Substitutions in a minibinder against a Pseudomonadota acyl dehydratase

The target is an acyl dehydratase from Pseudomonadota: MFKVETRQPPERFFEDLAEGEAMPVVTKGPMLVGHQVRWAGACDNYHQEFHHDEHVAKAQGLPGILLSGPFMACYMLTEVTQWLGSRVRMVSFWDRNSGSTMPRDLAHIHATIKRKWVEDGKGYVEVDCHIVNQDGRITTPGGAVAELPLRGMEPPPTR

The starting minibinder is: SRYFALVEYFRDAHALDSDVHEAQQVDTDDLDEAKRRAKEVAQEYLADNDDVELVNAFLVPVDRELLIPLASYKSPRAN

Predicted complex (target, then binder):
């Protein structure tokens, strides 16, 4: 069942991350038609009928409805952001829809620190990330660049 | 709350699996300002990418697996 929960990711600093470090795999699913219906309703996102009308999907040559690409993107974006910690600033994130996610699929979310560097006194990491399904097919390749604080660099108080 | 400006874009608006997503964090906690920034990001993508036919703008709350659809922008070459 889909639930919205507030998570409290740990504080992480640039120095706490290592090149090659991998996020523990996060699995979503099995995906259900109900998950797509709830997501579309909660987001008021009914742009394409093949995400919520099986007859339209089949008429277009699909075996059934597809889970939305932006829904899968949100899963990956949110999990990577939380993994990088409470102090992360996501400078950029991207993904591409390389394969469909269908009802009954699993979505295994992977991320790895590709490289780290310091620029103008700020710490950055590049992340390779993707979603892979139960058949080993990558459905959602992606990546991110994120800024993390250097130790001893206190951010301004948040009000 | 933190927000991402997320764009979904298509080089062929009729391709079922051609969508690409890009996101960046928005430097504001104000929802109306964040929505405005996300729309600007999407318009910039369309302006900067001549081969893109359609861009959809979304706002994503960082701590939730949801998005807020904002607007769609189409290439001016359509009649």
């Amino acid at each position: 069942m889909f639930k919205v929960e507030t998570r409290q990711p740990p504080e992480r600093f640039f120095e706490d991350l290592a090149e090659g470090e991998a996020m523990p795999v996060v699995t979503k699913g099995p995906m259900l038609v109900g998950h797509q219906v709830r997501w579309a309703g909660a987001c008021d996102n009914y742009h394409q009928e093949f995400h919520h009308d099986e007859h339209v999907a089949k008429a277009q040559g699909l075996p059934g409805i597809l889970l939305s690409g932006p829904f899968m993107a949100c899963y990956m974006l949110t999990e990577v952001t939380q993994w990088l910690g409470s102090r992360v600033r996501m400078v950029s994130f991207w993904d591409r829809n390389s394969g469909s996610t269908m009802p009954r699929d699993l979505a295994h979310i992977h991320a790895t620190i590709k490289r780290k560097w310091v620029e103008d006194g700020k710490g950055y990491v590049e992340v390779d990330c993707h979603i892979v399904n139960q058949d080993g097919r990558i459905t959602t390749p992606g990546g991110a660049v994120a800024e993390l604080p250097l130790r001893g660099m206190e951010p301004p108080p948040t009000r | 709350s933190r927000y991402f400006a997320l764009v979904e874009y298509f080089r062929d608006a009729h391709a079922l699996d051609s969508d690409v997503h890009e996101a960046q964090q928005v430097d504001t906690d104000d929802l109306d300002e964040a929505k405005r920034r996300a729309k600007e990001v999407a318009q910039e993508y369309l302006a900067d990418n001549d081969d893109v036919e359609l861009v959809n703008a979304f706002l994503v709350p960082v701590d939730r697996e949801l998005l807020i659809p904002l607007a769609s922008y189409k290439s001016p070459r359509a009649n």

Every structure and outcome described here is a computational prediction, not a measurement.

1. The first candidate changes binder valine 20 to glutamine, on the second strand, where the valine rests against target Arg96. It ranks about the same as the starting design, which remains the best design so far. Glutamine also lies against Arg96, so this contact seems indifferent to the added polarity.

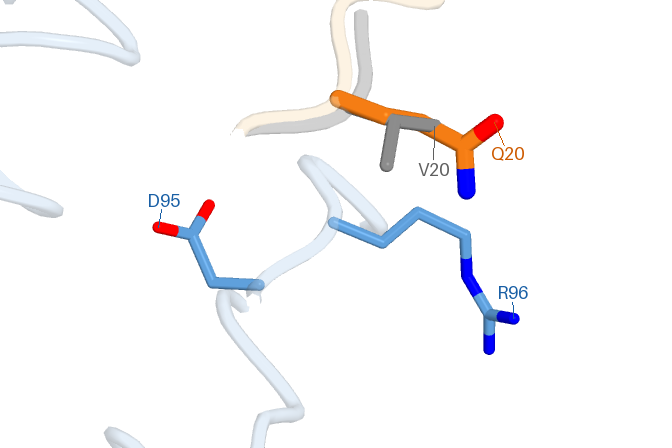
Valine 20 to glutamine, with the old side chain in gray, the new one in orange, and target Asp95 and Arg96 in blue. The close-ups each come from a single predicted structure, whose polar contacts are dashed; the text follows the consensus of the predictions, so the two can differ.

2. On the binder's third strand, phenylalanine 58 to leucine replaces a ring that only grazes target Asn45. The candidate ranks worse and is dropped. Leucine reaches target Pro70, but contacts disappear elsewhere, including the salt bridge from binder Asp27 to target Arg89. The ring may help seat the binder despite making little contact itself.

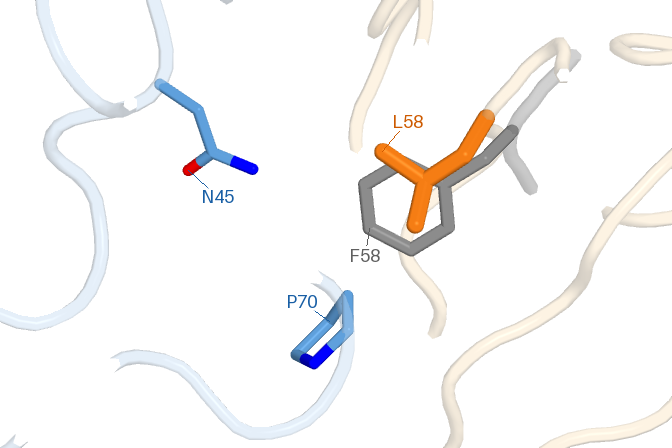
Phenylalanine 58 to leucine, with target Asn45 and Pro70.

3. Alanine 23 to tyrosine alters a second-strand residue that sits against target Phe93 and pairs with it through a backbone hydrogen bond. This ranks worse, so alanine stays. No reliable bound arrangement emerges; plausibly, the closely paired strands leave room for a methyl group but not an aromatic ring.

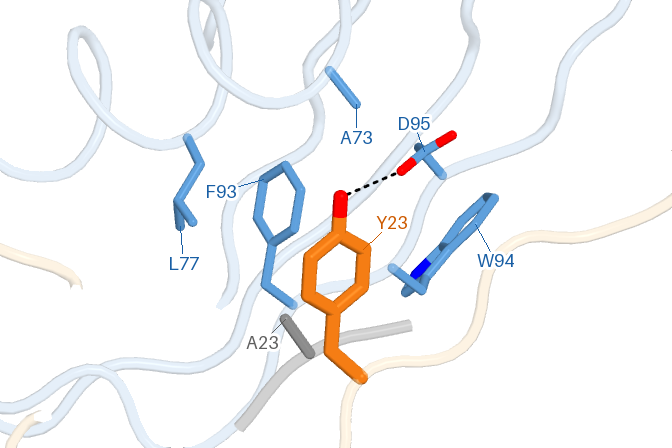
Alanine 23 to tyrosine, with target Ala73, Leu77 and Phe93.

4. This candidate combines arginine 2 to leucine with leucine 67 to valine. The arginine, in a loop, hydrogen bonds to the backbone of target Val88, while the fourth-strand leucine lies among target Trp39, Cys43, Pro70 and Cys74. The ranking is essentially unchanged, and neither substitution is kept. Binder Leu2 finds no lasting partner, and the shorter Val67 retains only Trp39 and Cys43. Either the lost contacts matter little, or new packing between binder Asp17 and target Ser98 offsets them.

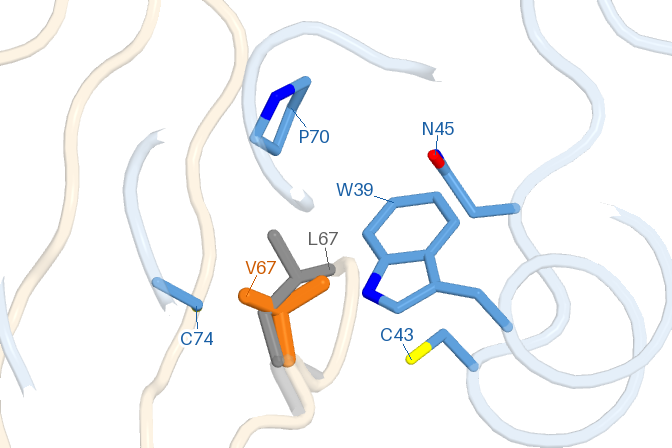
Leucine 67 to valine, with target Trp39, Cys43, Pro70 and Cys74.

5. Histidine 21 to tyrosine returns to the second strand. The histidine nestles against target Gly69, Pro70, Ala73 and Asp95, hydrogen bonding to Asp95 through both backbone and side chain. The candidate ranks worse and is set aside. It cannot be placed on the target with confidence, so the reason is conjecture: tyrosine may be too long to fit this niche and still bond to Asp95.

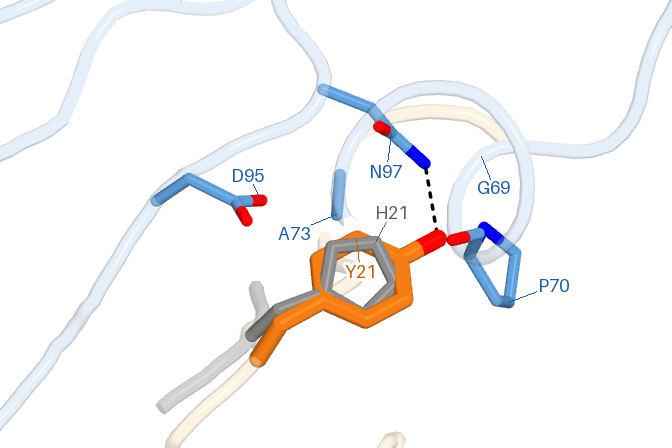
Histidine 21 to tyrosine, with target Gly69, Pro70, Ala73 and Asp95.

6. Phenylalanine 4 to arginine comes together with glutamate 65 to lysine. The first-strand phenylalanine covers target Leu77, Thr81 and Met90. The fourth-strand glutamate forms salt bridges with target Arg7 and Lys28 and touches Tyr75 and Thr78, though target Glu79 is close by. The pair ranks worse and is dropped. With no dependable model of the complex, I can only suspect a charge forced onto a largely nonpolar patch, a lysine facing positive neighbors, or both.

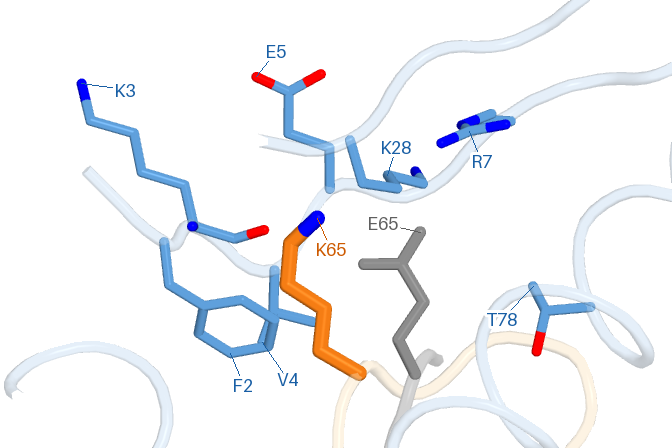
Glutamate 65 to lysine, laid onto the earlier design's pose, with target Arg7, Lys28 and Thr78.

7. Valine 20 to glycine removes the binder side chain that leans on target Arg96. This ranks far better and becomes the best design so far. Glycine only brushes target Asp95, Arg96 and Asn97. Nearby, the backbone of binder Ser18 gains a hydrogen bond to Asn97, while binder Asp19 keeps only its backbone pairing with that residue. Since glutamine here makes no difference, the gain probably reflects glycine's backbone freedom, which could let the preceding loop settle against the target.

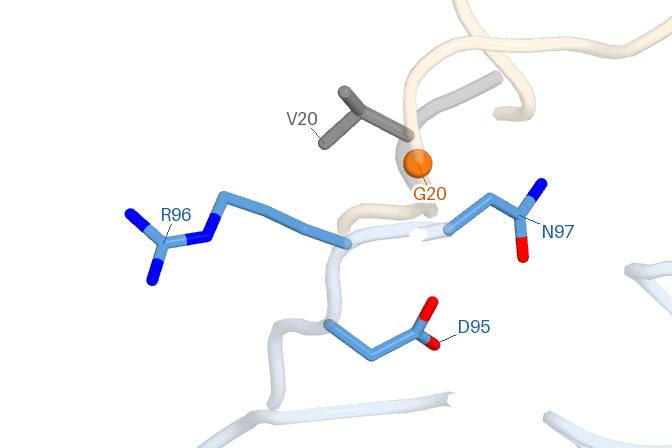
Valine 20 to glycine, with target Asp95, Arg96 and Asn97.

8. With Gly20 carried forward, aspartate 19 to tyrosine changes its neighbor, whose backbone pairs with target Asn97. The result ranks worse, and aspartate remains. Tyrosine keeps the pairing, lies against target Gly69 and Asn97, and adds a hydrogen bond to the latter. However, binder Ser18 loses its backbone bond to Asn97, suggesting that the extra contacts come at the expense of a more favorable loop arrangement.

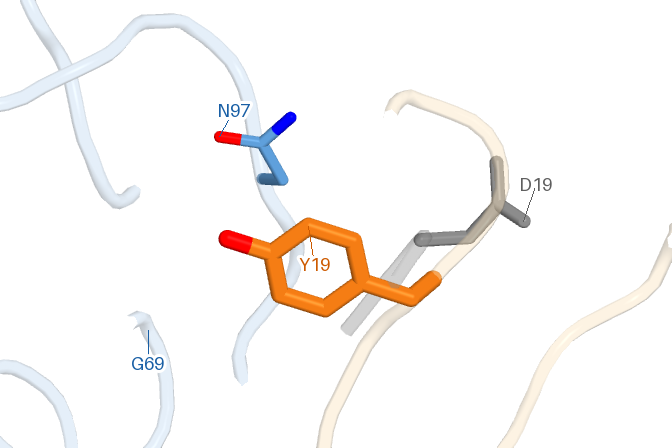
Aspartate 19 to tyrosine, with target Gly69 and Asn97.

9. Farther along the second strand comes glutamine 25 to leucine. The glutamine rests on target Arg89, and both its side chain and its backbone hydrogen bond to the backbone of target Met90. This candidate ranks far worse and is discarded. Leucine still touches Arg89, but its backbone pairs with target Val91 instead, and binder Phe4 loses target Thr81. Without the amide to hold it, this end of the strand probably sits differently.

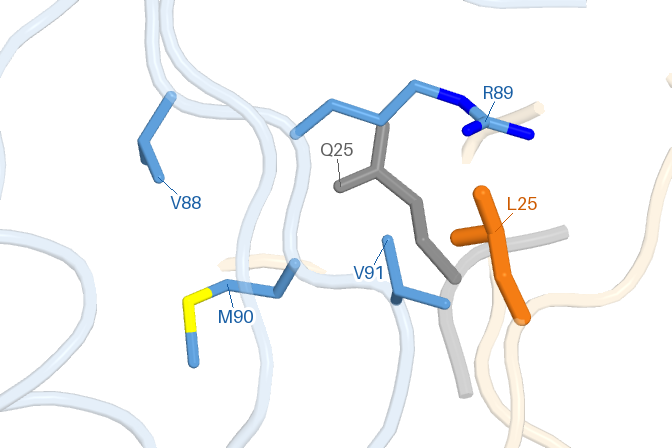
Glutamine 25 to leucine, with target Arg89, Met90 and Val91.

10. Proline 69 to threonine replaces a fourth-strand residue in contact with target Cys43 and Asn45. The ranking hardly moves, so proline stays. Threonine hydrogen bonds to the backbone of Cys43, apparently an even trade for the packing it gives up.

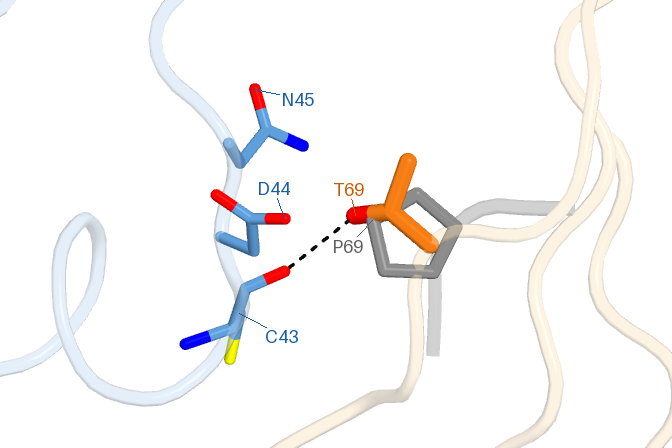
Proline 69 to threonine, with target Cys43, Asp44 and Asn45.

11. Glutamine 25 to glycine strips away the side chain that lies on target Arg89 and bonds to the backbone of target Met90. It ranks worse and is not kept. As with leucine, backbone pairing moves to target Val91 and binder Phe4 leaves target Thr81; the salt bridge from binder Asp27 to Arg89 also goes. That such different replacements both fall behind points to a need for glutamine's amide.

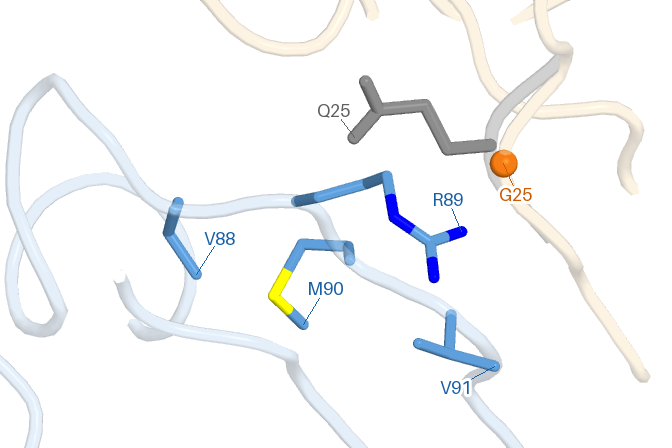
Glutamine 25 to glycine, with target Arg89, Met90 and Val91.

12. Arginine 2 to phenylalanine puts a ring in place of the group that hydrogen bonds to the backbone of target Val88. The candidate ranks about level with the best design so far, which stands. Like leucine at this position, phenylalanine makes no persistent target contact, so that hydrogen bond looks dispensable.

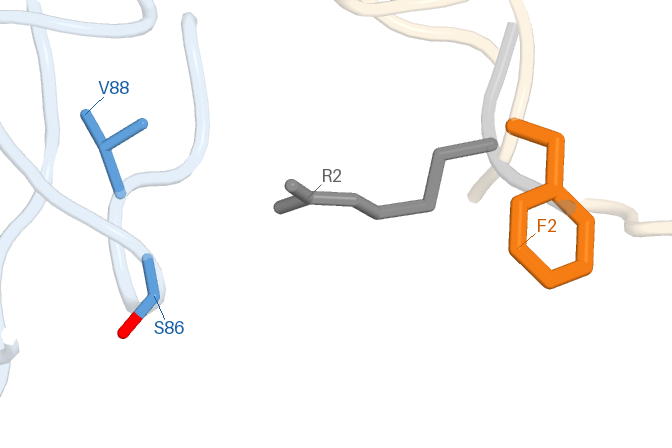
Arginine 2 to phenylalanine, with target Ser86 and Val88.

13. Aspartate 17 to glutamine is paired with phenylalanine 58 to tyrosine. At this stage the loop aspartate only skims target Phe50, His51, Leu66 and Ser100, and the phenylalanine rests on target Pro70. The candidate ranks better, and both substitutions are carried forward. Glutamine lies against target Phe50 and Leu66 and hydrogen bonds to Ser100, binder Leu16 gains target Gln60, and tyrosine stays on Pro70. The longer, neutral glutamine may suit this partly hydrophobic surface, but its contribution cannot be separated from the tyrosine's.

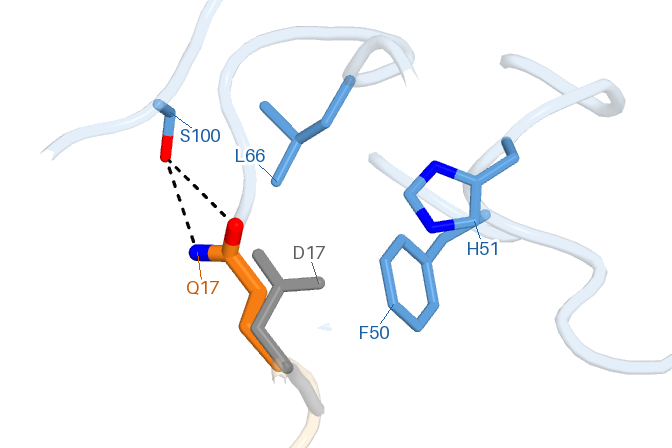
Aspartate 17 to glutamine, with target Phe50, His51, Leu66 and Ser100.

14. Leucine 67 to glutamate introduces a charge where the binder meets target Trp39, Cys43, Pro70 and Cys74. It ranks about the same, and leucine is retained. The binder shifts, leaving glutamate in only glancing contact with target Trp39 and Phe71. Binder Tyr58 takes up Trp39 and Cys43 and binder Leu6 reaches Pro70, which may compensate by keeping the hydrophobic patch covered.

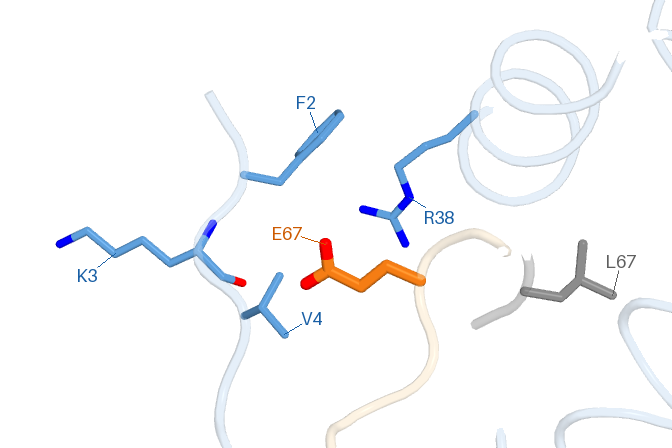
Leucine 67 to glutamate, with the old binder laid onto the new pose beside target Phe2, Lys3, Val4 and Arg38.

15. Leucine 16 to aspartate and glutamine 17 to serine change adjacent loop residues. The leucine contacts target Phe50, Gln60 and Leu62, and the glutamine target Phe50, Leu66 and Ser100. Together they rank worse, and neither is kept. Aspartate retains only Phe50, serine scarcely reaches it, and binder Tyr58 loses target Pro70. Short polar side chains seem unable to cover this surface, although either substitution could be responsible.

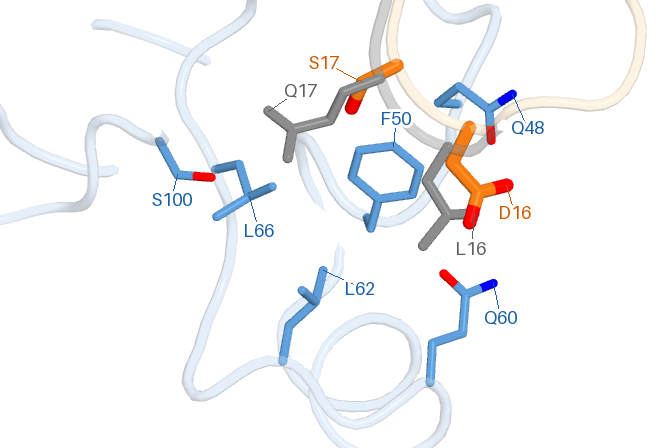
Leucine 16 to aspartate and glutamine 17 to serine, with target Phe50, Gln60, Leu62, Leu66 and Ser100.

16. Histidine 21 to asparagine puts a smaller polar group where the ring meets target Gly69, Pro70, Ala73 and Asp95. The candidate ranks worse, so histidine stays. Asparagine preserves the hydrogen bonds to Asp95 but no longer reaches Gly69 or Pro70. Taken with the tyrosine result, this suggests that the site needs histidine's particular size and shape as well as its polarity.

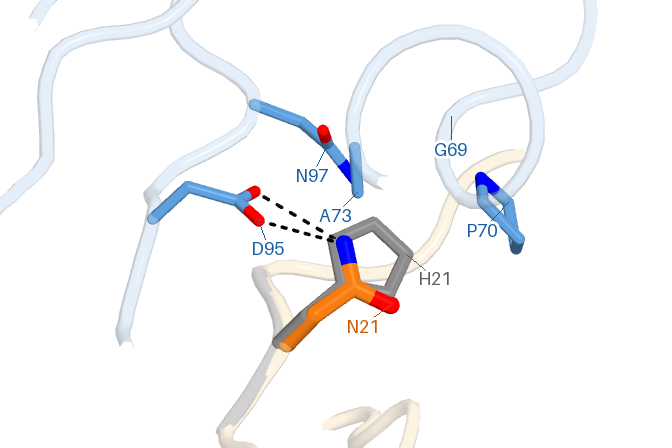
Histidine 21 to asparagine, with target Gly69, Pro70, Ala73 and Asp95.

17. Proline 61 to aspartate changes a third-strand residue with no stable target contact. This ranks better and becomes the best design so far. Aspartate has no steady partner either, so direct contacts do not explain the gain. Elsewhere, binder Arg2 bonds to the backbone of target Gly85 and binder Leu6 meets target Ala73, while binder Gln25 keeps only its side-chain bond to target Met90. Removing a proline may relax the strand and let the sheet reseat.

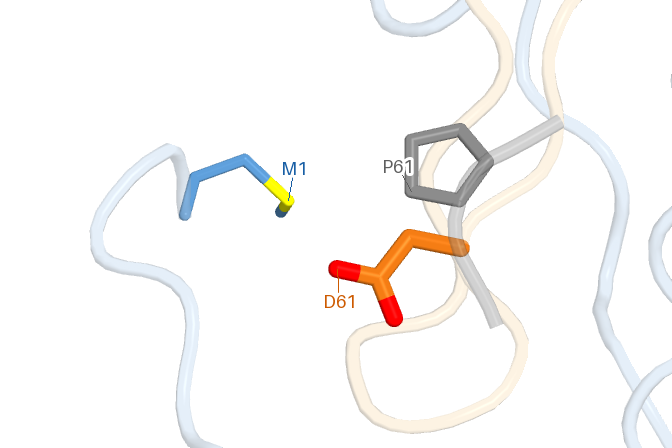
Proline 61 to aspartate, with target Met1.

18. Aspartate 63 to tyrosine is combined with leucine 66 to isoleucine in the binder. The loop aspartate pairs backbones with target Arg7 and hydrogen bonds to target Gln82, while the fourth-strand leucine just grazes target Cys74. The ranking is much the same, and neither substitution is adopted. Tyrosine trades those bonds for packing against target Gln8, and isoleucine remains at the margin, so both positions appear tolerant.

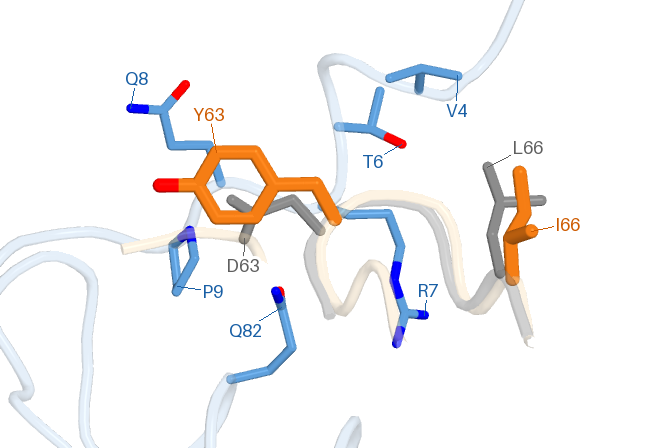
Aspartate 63 to tyrosine and leucine 66 to isoleucine, with target Arg7, Gln8 and Gln82.

The best design overall is candidate 17, which ranks far better than the start and has a confidently predicted interface. It carries aspartate 17 to glutamine, valine 20 to glycine, phenylalanine 58 to tyrosine and proline 61 to aspartate.

Its sequence is: SRYFALVEYFRDAHALQSDGHEAQQVDTDDLDEAKRRAKEVAQEYLADNDDVELVNAYLVDVDRELLIPLASYKSPRAN

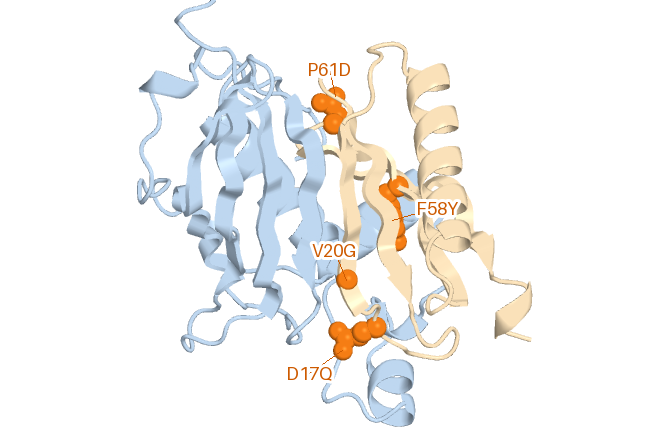
The whole final complex, with the target in pale blue, the binder in pale orange and the side chains that differ from the start as orange spheres.

Against this target, the predictions favor a binder whose second strand pairs with the backbone of target Phe93, Asp95 and Asn97. That strand does best with glycine at 20, histidine at 21 for both packing and hydrogen bonding, a small residue at 23, and glutamine at 25 to reach the backbone of target Met90. In the preceding loop, they favor a hydrophobic Leu16 beside a long, neutral Gln17, the latter gained together with Tyr58, which ends up against target Trp39 and Pro70. Aspartate is preferred to proline at binder position 61. Binder Phe4 on the nonpolar patch and Glu65 opposite target Lys28 are worth keeping, though they are only tested jointly, while binder positions 2, 63, 66, 67 and 69 tolerate the substitutions tried. The predictions argue against tyrosine at 19, 21 or 23, a smaller side chain at 21, leucine at 58, shortening 16 and 17 together, and losing the amide at 25.